Interviewer: What is the target?

Designer: A bacterial DNA-binding transcriptional regulator with an XRE-family helix-turn-helix domain. The binder is a nanobody.

Interviewer: The target's sequence is: MINTNYEYYEDYEITRSDRWSIADRIRQSRESKNLTKTEMADLLDMTSDNYTRIESGRQLCTTTNLIKICRILGVSADYLLFAGTEDGFVAEVRMLFKGRDEKELKKGINILKAYFGTESERNE

The starting nanobody, numbered sequentially along its chain, is: QVQLQESGGGLVQAGGSLRLSCAASGSTSGIISMGWYRQAPGKEREFVAGILKAGTARYADSVKGRFTISRDNAKNTVYLQMNSLKPEDTAVYYCAVEELGPTVPVSLFGGNVDYWGQGTQVTVSS

Structure prediction before any mutation:
């Protein structure tokens, strides 16, 4: 009989691979905005050395700095932390809805519902 | 709201110097960048120089080595020292401020300017 202990609970710790993936997504996002590391560090009110540790995966940013990074780069925390991906069609819909008031958003959603329907209506 | 007050424009001979100033007042705590754009007659408004809170600066290629941007955070004022002026520097110069917004990412000198000054004329005669 093979004994596996995969079911027991251990203290959670972020892996080295997770740190590198988060840092790489930050780097890619910064480069897509044509920001230098020095500019990014200035925007974050930190030293260039500290920012470089974050972007290389040697250090995790604080929650406060994560929020700032998201706002500066226009990316979600879900993307940065978990590779939450938004396919091209979802991104287009988000851009169409951006900056609209609640009345316009509701109209847009109702048009999409009328065109696609929902599966939940069939299971009542 | 941010209000911008520009000064320092004028007429100067080629090879001369001018110093532009722009003071920001009002709700200034959200300002992330301050800088200068210019618009010559018949041309599009173009980036000249910009500066971040700790002094990190960016310059258009056409002005590198001749113009120096600086910032006084205590006065919320940005300065543009323009040396070795050329007739092609003739333009209306606009102070520009970008704020960190909740829904629009930082463009950082990419044209997403939240507040513009009224502009100050710089004329460089040959």
């Amino acid at each position: 009989m093979i004994n596996t202990n995969y079911e027991y609970y251990e203290d959670y710790e972020i892996t080295r691979s997770d740190r590198w993936s988060i840092a790489d997504r930050i780097r890619q996002s910064r480069e897509s905005k044509n920001l230098t590391k020095t500019e990014m560090a200035d925007l974050l009110d930190m030293t260039s050395d500290n920012y470089t540790r974050i972007e290389s995966g040697r250090q995790l940013c604080t929650t406060t700095n994560l929020i700032k990074i998201c706002r500066i780069l226009g990316v979600s925390a879900d993307y940065l932390l978990f590779a939450g991906t938004e396919d091209g069609f979802v991104a287009e819909v988000r851009m169409l809805f951006k900056g609209r008031d609640e009345k316009e958003l509701k109209k847009g959603i109702n048009i999409l519902k009328a065109y696609f329907g929902t599966e939940s209506e069939r299971n009542e | 709201q941010v209000q911008l007050q520009e000064s320092g424009g004028g007429l100067v001979q080629a090879g001369g110097s001018l110093r532009l100033s722009c003071a920001a007042s009002g709700s200034t705590s959200g300002i992330i960048s301050m800088g200068w754009y210019r618009q010559a007659p018949g041309k599009e408004r173009e980036f000249v120089a910009g500066i971040l809170k700790a002094g990190t600066a960016r310059y258009a290629d056409s002005v590198k080595g001749r113009f120096t941007i600086s910032r006084d955070n205590a006065k919320n004022t940005v300065y543009l020292q323009m040396n070795s002026l050329k007739p092609e520097d003739t333009a209306v110069y606009y102070c520009a401020v970008e704020e960190l917004g909740p829904t629009v990412p930082v463009s950082l000198f990419g044209g997403n300017v939240d507040y513009w000054g009224q502009g100050t004329q710089v004329t460089v005669s040959s």

Where do they meet?

Designer: The structures and effects on binding here all come from computation, not experiment. The binder's CDR2 lies against a target helix bearing Thr38, Glu39, Asp42 and Leu43. Its CDR3 covers the target's Lys33, Leu35, Arg71, Ile72 and Gly74.

Interviewer: Each mutant is compared with its parent, the best design so far. Is predicted binding lower or higher after swapping the binder's alanine 54 to histidine?

Designer: Higher. In CDR2, Ala54 offers only a backbone hydrogen bond to the target's Asp42. Histidine keeps that, packs against Asp42 and hydrogen-bonds to the target's Asp45. A longer hydrogen-bond donor seems to suit this acidic patch. This mutant becomes the parent.

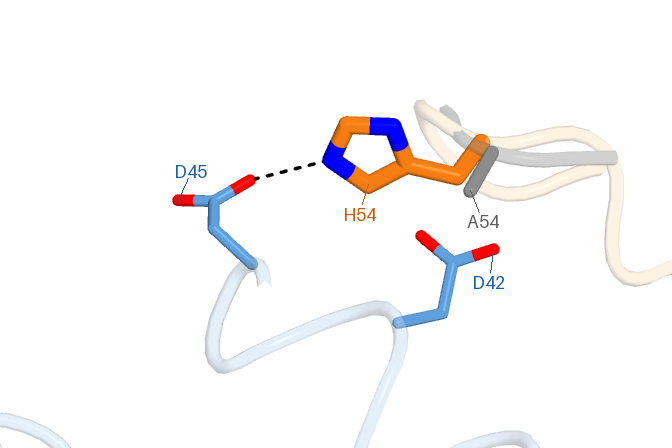
Alanine 54 to histidine beside Asp42 and Asp45, with the old side chain gray, the new one orange and target residues blue. Each close-up shows one of several predicted models, with close polar atoms joined by dashes; the text goes by what most predictions agree on, which may be fewer bonds.

Interviewer: Does valine 106 to threonine leave predicted affinity intact?

Designer: Yes, it is about the same. Val106, in CDR3, packs against the target's Ile72 and shares a backbone hydrogen bond with it. Threonine, similarly shaped but polar, only brushes the target's Lys33. The contacts don't explain why that loss is tolerated. Valine stays.

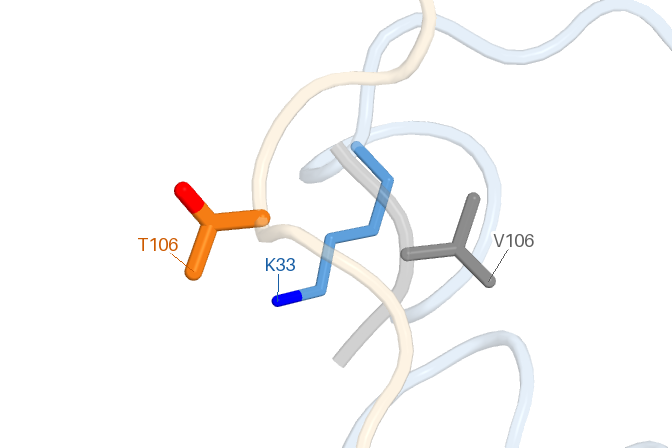
Valine 106 to threonine near the target's Lys33, with the old binder overlaid on the new pose.

Interviewer: Does leucine 52 to histidine cost us any predicted binding?

Designer: Yes, a great deal. Leu52, in CDR2, nestles against the target's Glu39, Asp42 and Leu43, whereas the mutant has no reliable placement on the target. A polar ring probably cannot reproduce leucine's hydrophobic fit. We keep leucine.

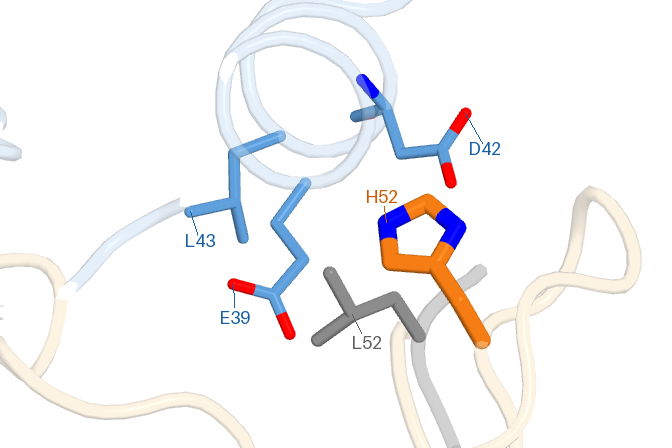
Leucine 52 to histidine with the target's Glu39, Asp42 and Leu43.

Interviewer: Is modelled binding lower or higher with both leucine 100 to alanine and proline 105 to isoleucine?

Designer: Neither; essentially the same. In CDR3, Leu100 rests on the target's Arg71 and Ile72, while alanine makes no lasting contact. Pro105 lies against the target's Lys33 and Gly74; isoleucine only skims those, Arg71 and Ile72. Elsewhere, the binder's His54 gains packing on Asp45 and its Ile32 loses packing on Leu43. The swaps could be individually neutral or could cancel, and neither is kept.

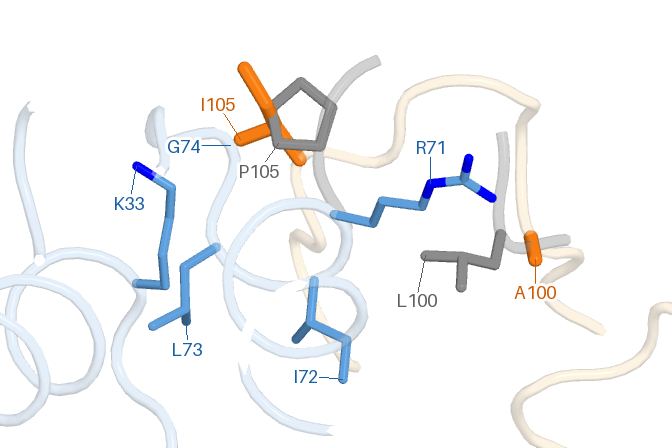
Leucine 100 to alanine and proline 105 to isoleucine, with the target's Lys33 and Arg71 through Gly74.

Interviewer: Does proline 105 to glycine leave computed affinity intact?

Designer: It actually increases it. Glycine trades proline's packing for light contact with the target's Lys33 and Arg71 through Gly74. The binder's Ile32 loses its packing on Leu43, but its Val106 gains a backbone hydrogen bond to Lys33 and packs against Leu35. Replacing a rigid ring with flexible glycine plausibly lets the loop settle better. This is the new parent.

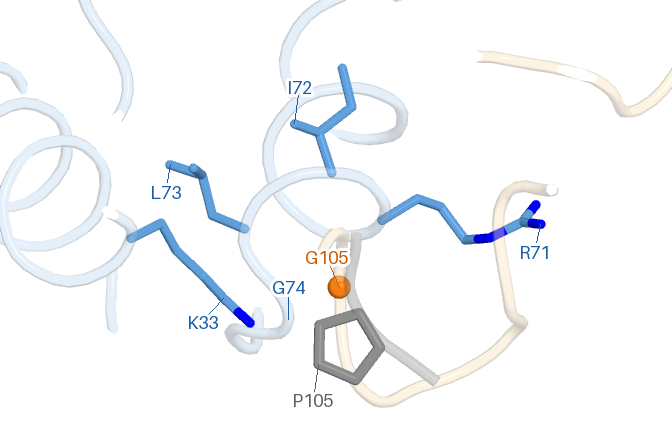
Proline 105 to glycine beside the target's Lys33 and Arg71 through Gly74.

Interviewer: Do valine 104 to alanine and serine 107 to asparagine, together, cost any predicted binding?

Designer: No, they gain binding. Both sit in CDR3. Position 104 hydrogen-bonds through its backbone to the target's Lys33 before and after, and neither residue at 107 holds a consistent contact. The contacts don't account for the gain, and neither swap can be credited alone. Both go into the parent.

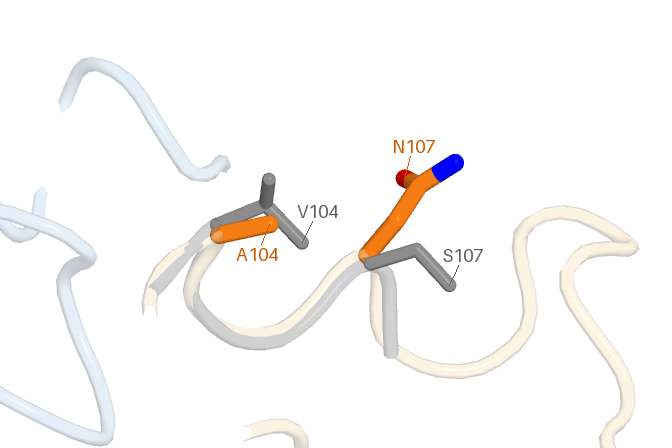
Valine 104 to alanine and serine 107 to asparagine, with no target residue near enough to draw.

Interviewer: Is predicted binding lower or higher after glycine 105 to tyrosine?

Designer: Lower. Tyrosine packs against the target's Leu73 and Gly74, which glycine only grazes. But the binder's Ala104 and Val106 lose their backbone hydrogen bonds to Lys33, and Val106 comes off Leu35. The new packing apparently comes at the neighbours' expense, so glycine stays.

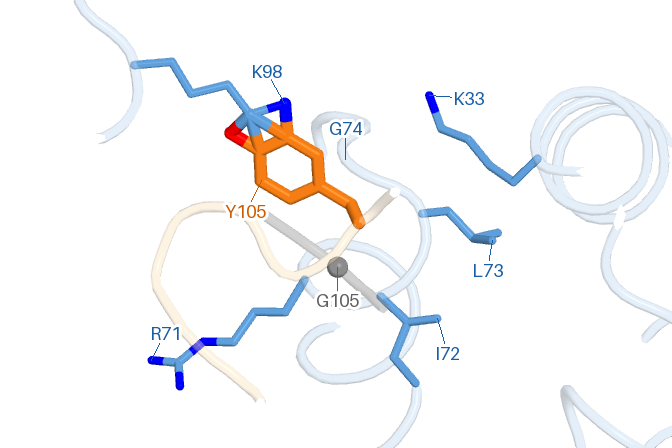
Glycine 105 to tyrosine with the target's Lys33, Arg71 through Gly74, and Lys98.

Interviewer: Does histidine 54 to serine leave modelled affinity intact?

Designer: No, it drops. Serine keeps the backbone hydrogen bond to the target's Asp42 but loses histidine's packing there and its bond to Asp45. The binder's Lys53 also loses a salt bridge to Asp45, and Gly55 its backbone bond to Asp42. Serine is polar but, like alanine, probably too short. Histidine stays.

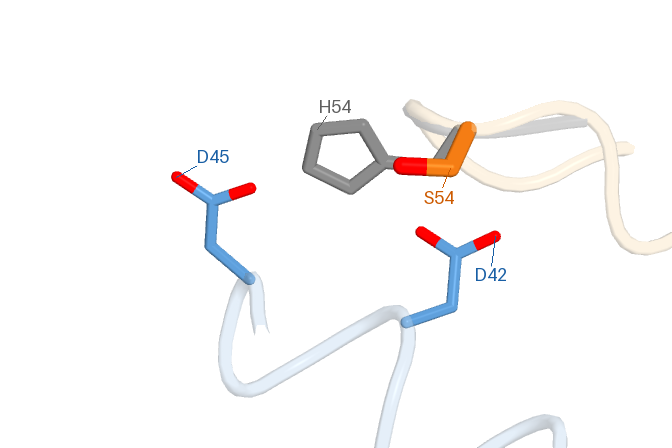
Histidine 54 to serine beside the target's Asp42 and Asp45.

Interviewer: Does combining glycine 105 to tyrosine with leucine 108 to serine cost any predicted binding?

Designer: Yes, heavily. Tyrosine presses on the target's Lys33, Leu73 and Gly74, and the binder's Ala104 and Val106 again lose their bonds to Lys33, though Val106 gains packing on Leu43. Further along CDR3, Leu108 rests on the target's Leu35, while serine merely brushes Lys33. Tyrosine alone does less harm, suggesting that the hydrophobic contact at 108 matters. Neither swap is kept.

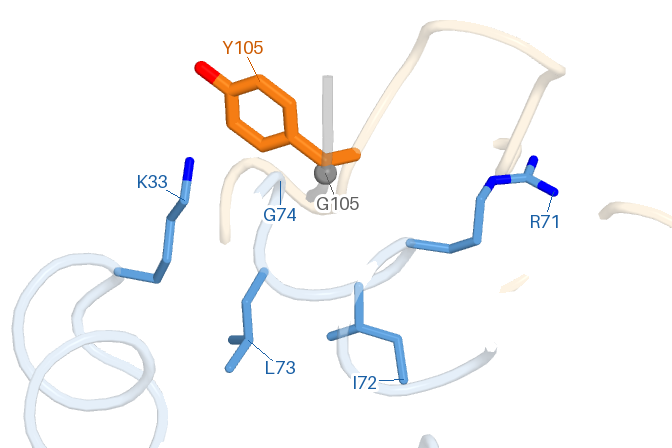
Glycine 105 to tyrosine in the double mutant, with the target's Lys33 and Arg71 through Gly74.

Interviewer: Is computed binding lower or higher after proline 102 to glutamine?

Designer: Neither, really. Pro102, in CDR3, only grazes the target's Arg71, and glutamine finds no regular partner. There seems to be little to lose here. The parent stands.

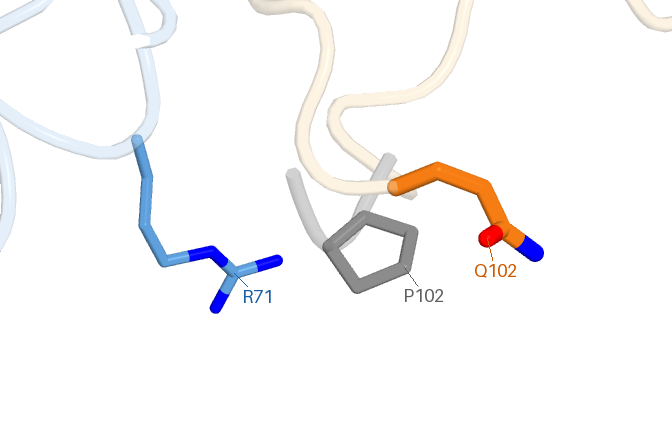
Proline 102 to glutamine near the target's Arg71.

Interviewer: Does histidine 54 to arginine leave predicted affinity intact?

Designer: Yes, essentially unchanged. Arginine keeps the backbone bond to the target's Asp42, packs against Asp42, Asp45 and Met46, and replaces histidine's hydrogen bond to Asp45 with a salt bridge. Meanwhile the binder's Lys53 loses its own bridge to Asp45, so the gain and loss may cancel. We keep histidine.

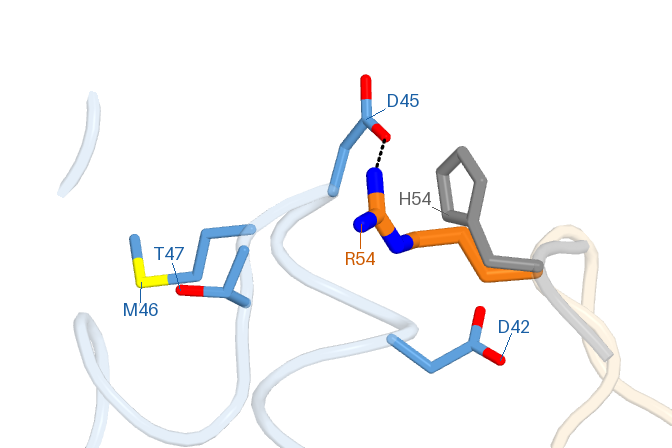
Histidine 54 to arginine with the target's Asp42, Asp45, Met46 and Thr47.

Interviewer: Does glycine 55 to tyrosine cost any modelled binding?

Designer: No, binding holds about level. This CDR2 position hydrogen-bonds to the target's Asp42 through its backbone, which tyrosine does too. The ring adds no contact, and glycine stays.

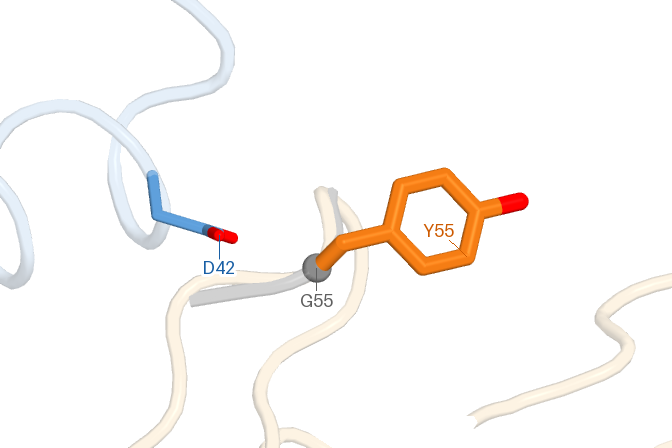
Glycine 55 to tyrosine beside the target's Asp42.

Interviewer: Is predicted binding lower or higher after isoleucine 32 to lysine?

Designer: Lower. In CDR1, either residue makes only glancing contact with the target's Leu43, but the mutant's Val106 loses its backbone bond to Lys33. A charge beside that hydrophobic spot may unsettle CDR3, though the contacts don't show how. Isoleucine stays.

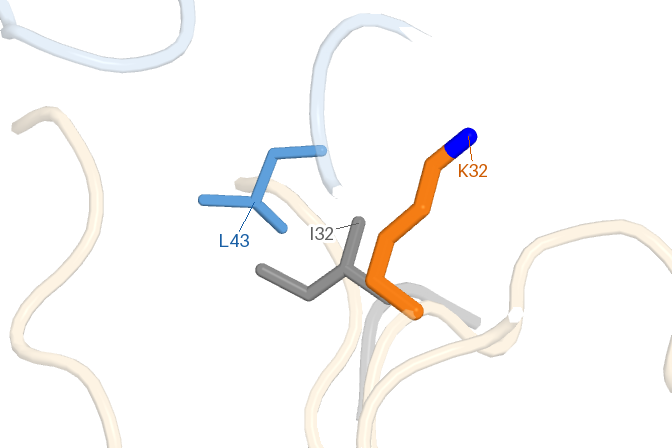
Isoleucine 32 to lysine near the target's Leu43.

Interviewer: Does glycine 105 to methionine leave computed affinity intact?

Designer: No, it falls. Methionine packs on the target's Lys33 and Gly74, where glycine makes only light contact. As with tyrosine, the binder's Ala104 and Val106 lose their bonds to Lys33, and Val106 leaves Leu35. Even a flexible side chain seems to disturb the loop, so we keep glycine.

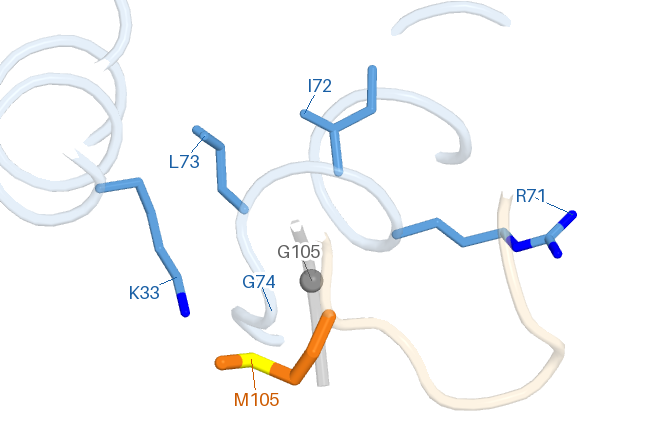
Glycine 105 to methionine with the target's Lys33 and Arg71 through Gly74.

Interviewer: On the current parent, does leucine 52 to histidine cost any predicted binding?

Designer: Yes, the loss is large again. Leucine's packing on the target's Glu39, Asp42 and Leu43 gives way to a complex that cannot be modelled with confidence. The changes in CDR3 apparently cannot compensate. Leucine stays.

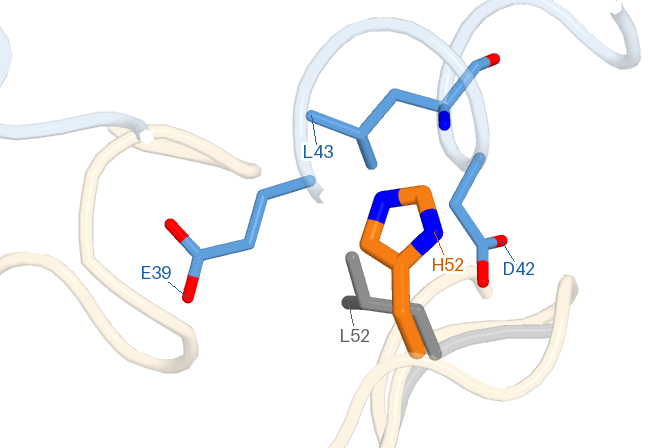
Leucine 52 to histidine by the target's Glu39, Asp42 and Leu43, with the mutant overlaid on the parent's pose.

Interviewer: Is predicted binding lower or higher with leucine 52 to isoleucine plus arginine 58 to glutamate?

Designer: Far lower, and the mutant has no dependable docked position. In the parent's CDR2, Arg58 forms a salt bridge with the target's Glu39 and hydrogen-bonds to the backbone of Asn34. Glutamate could repel Glu39, and isoleucine, branched nearer the backbone, might fit leucine's spot poorly. Either or both could be responsible, and neither is kept.

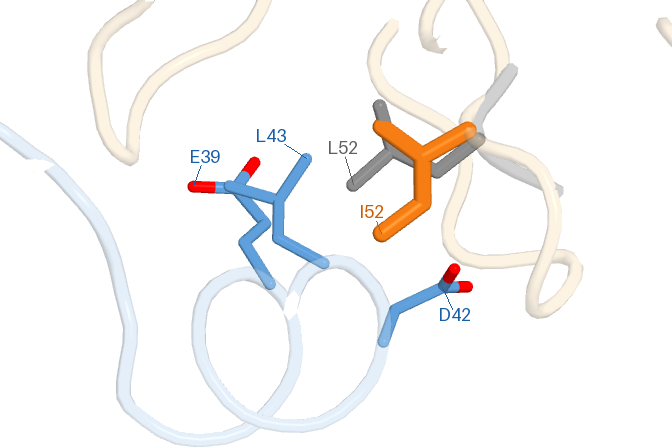
Leucine 52 to isoleucine by the target's Glu39, Asp42 and Leu43, with the double mutant overlaid on the parent's pose.

Interviewer: Which design comes out best overall?

Designer: The one carrying alanine 54 to histidine, valine 104 to alanine, proline 105 to glycine and serine 107 to asparagine. It is predicted to bind far better than the start, with a confidently modelled interface.

Its sequence is: QVQLQESGGGLVQAGGSLRLSCAASGSTSGIISMGWYRQAPGKEREFVAGILKHGTARYADSVKGRFTISRDNAKNTVYLQMNSLKPEDTAVYYCAVEELGPTAGVNLFGGNVDYWGQGTQVTVSS

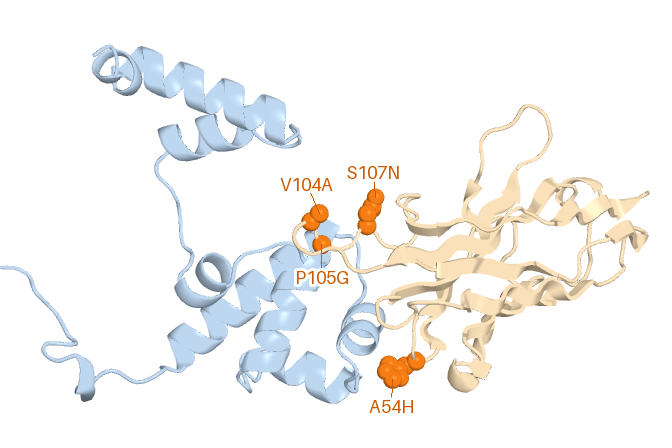
The final complex, with the target pale blue, the binder pale orange and side chains that differ from the start as orange spheres.

Interviewer: So what does this target want from a binder?

Designer: In CDR2, the predictions favor leucine at 52 against the target's helix, and a hydrogen-bond donor at 54 long enough to reach Asp45, such as histidine or arginine. The binder's backbone from 53 to 56 holds Asp42, helped by the Thr56 side chain. Lys53 and Arg58 supply positive charge for the target's Asp45 and Glu39.

In CDR3, they favor glycine at 105, with the backbone at 104 and 106 bonding to the target's Lys33, and hydrophobic Leu108 on Leu35. Ala104 and Asn107 are supported only as a pair. Positions 55, 102 and 106 each tolerate the one alternative tried.

They argue against histidine at 52, short side chains at 54, bulky ones at 105 and lysine at 32. Serine at 108, isoleucine at 52 and glutamate at 58 are suspect too, though each appears only alongside another swap.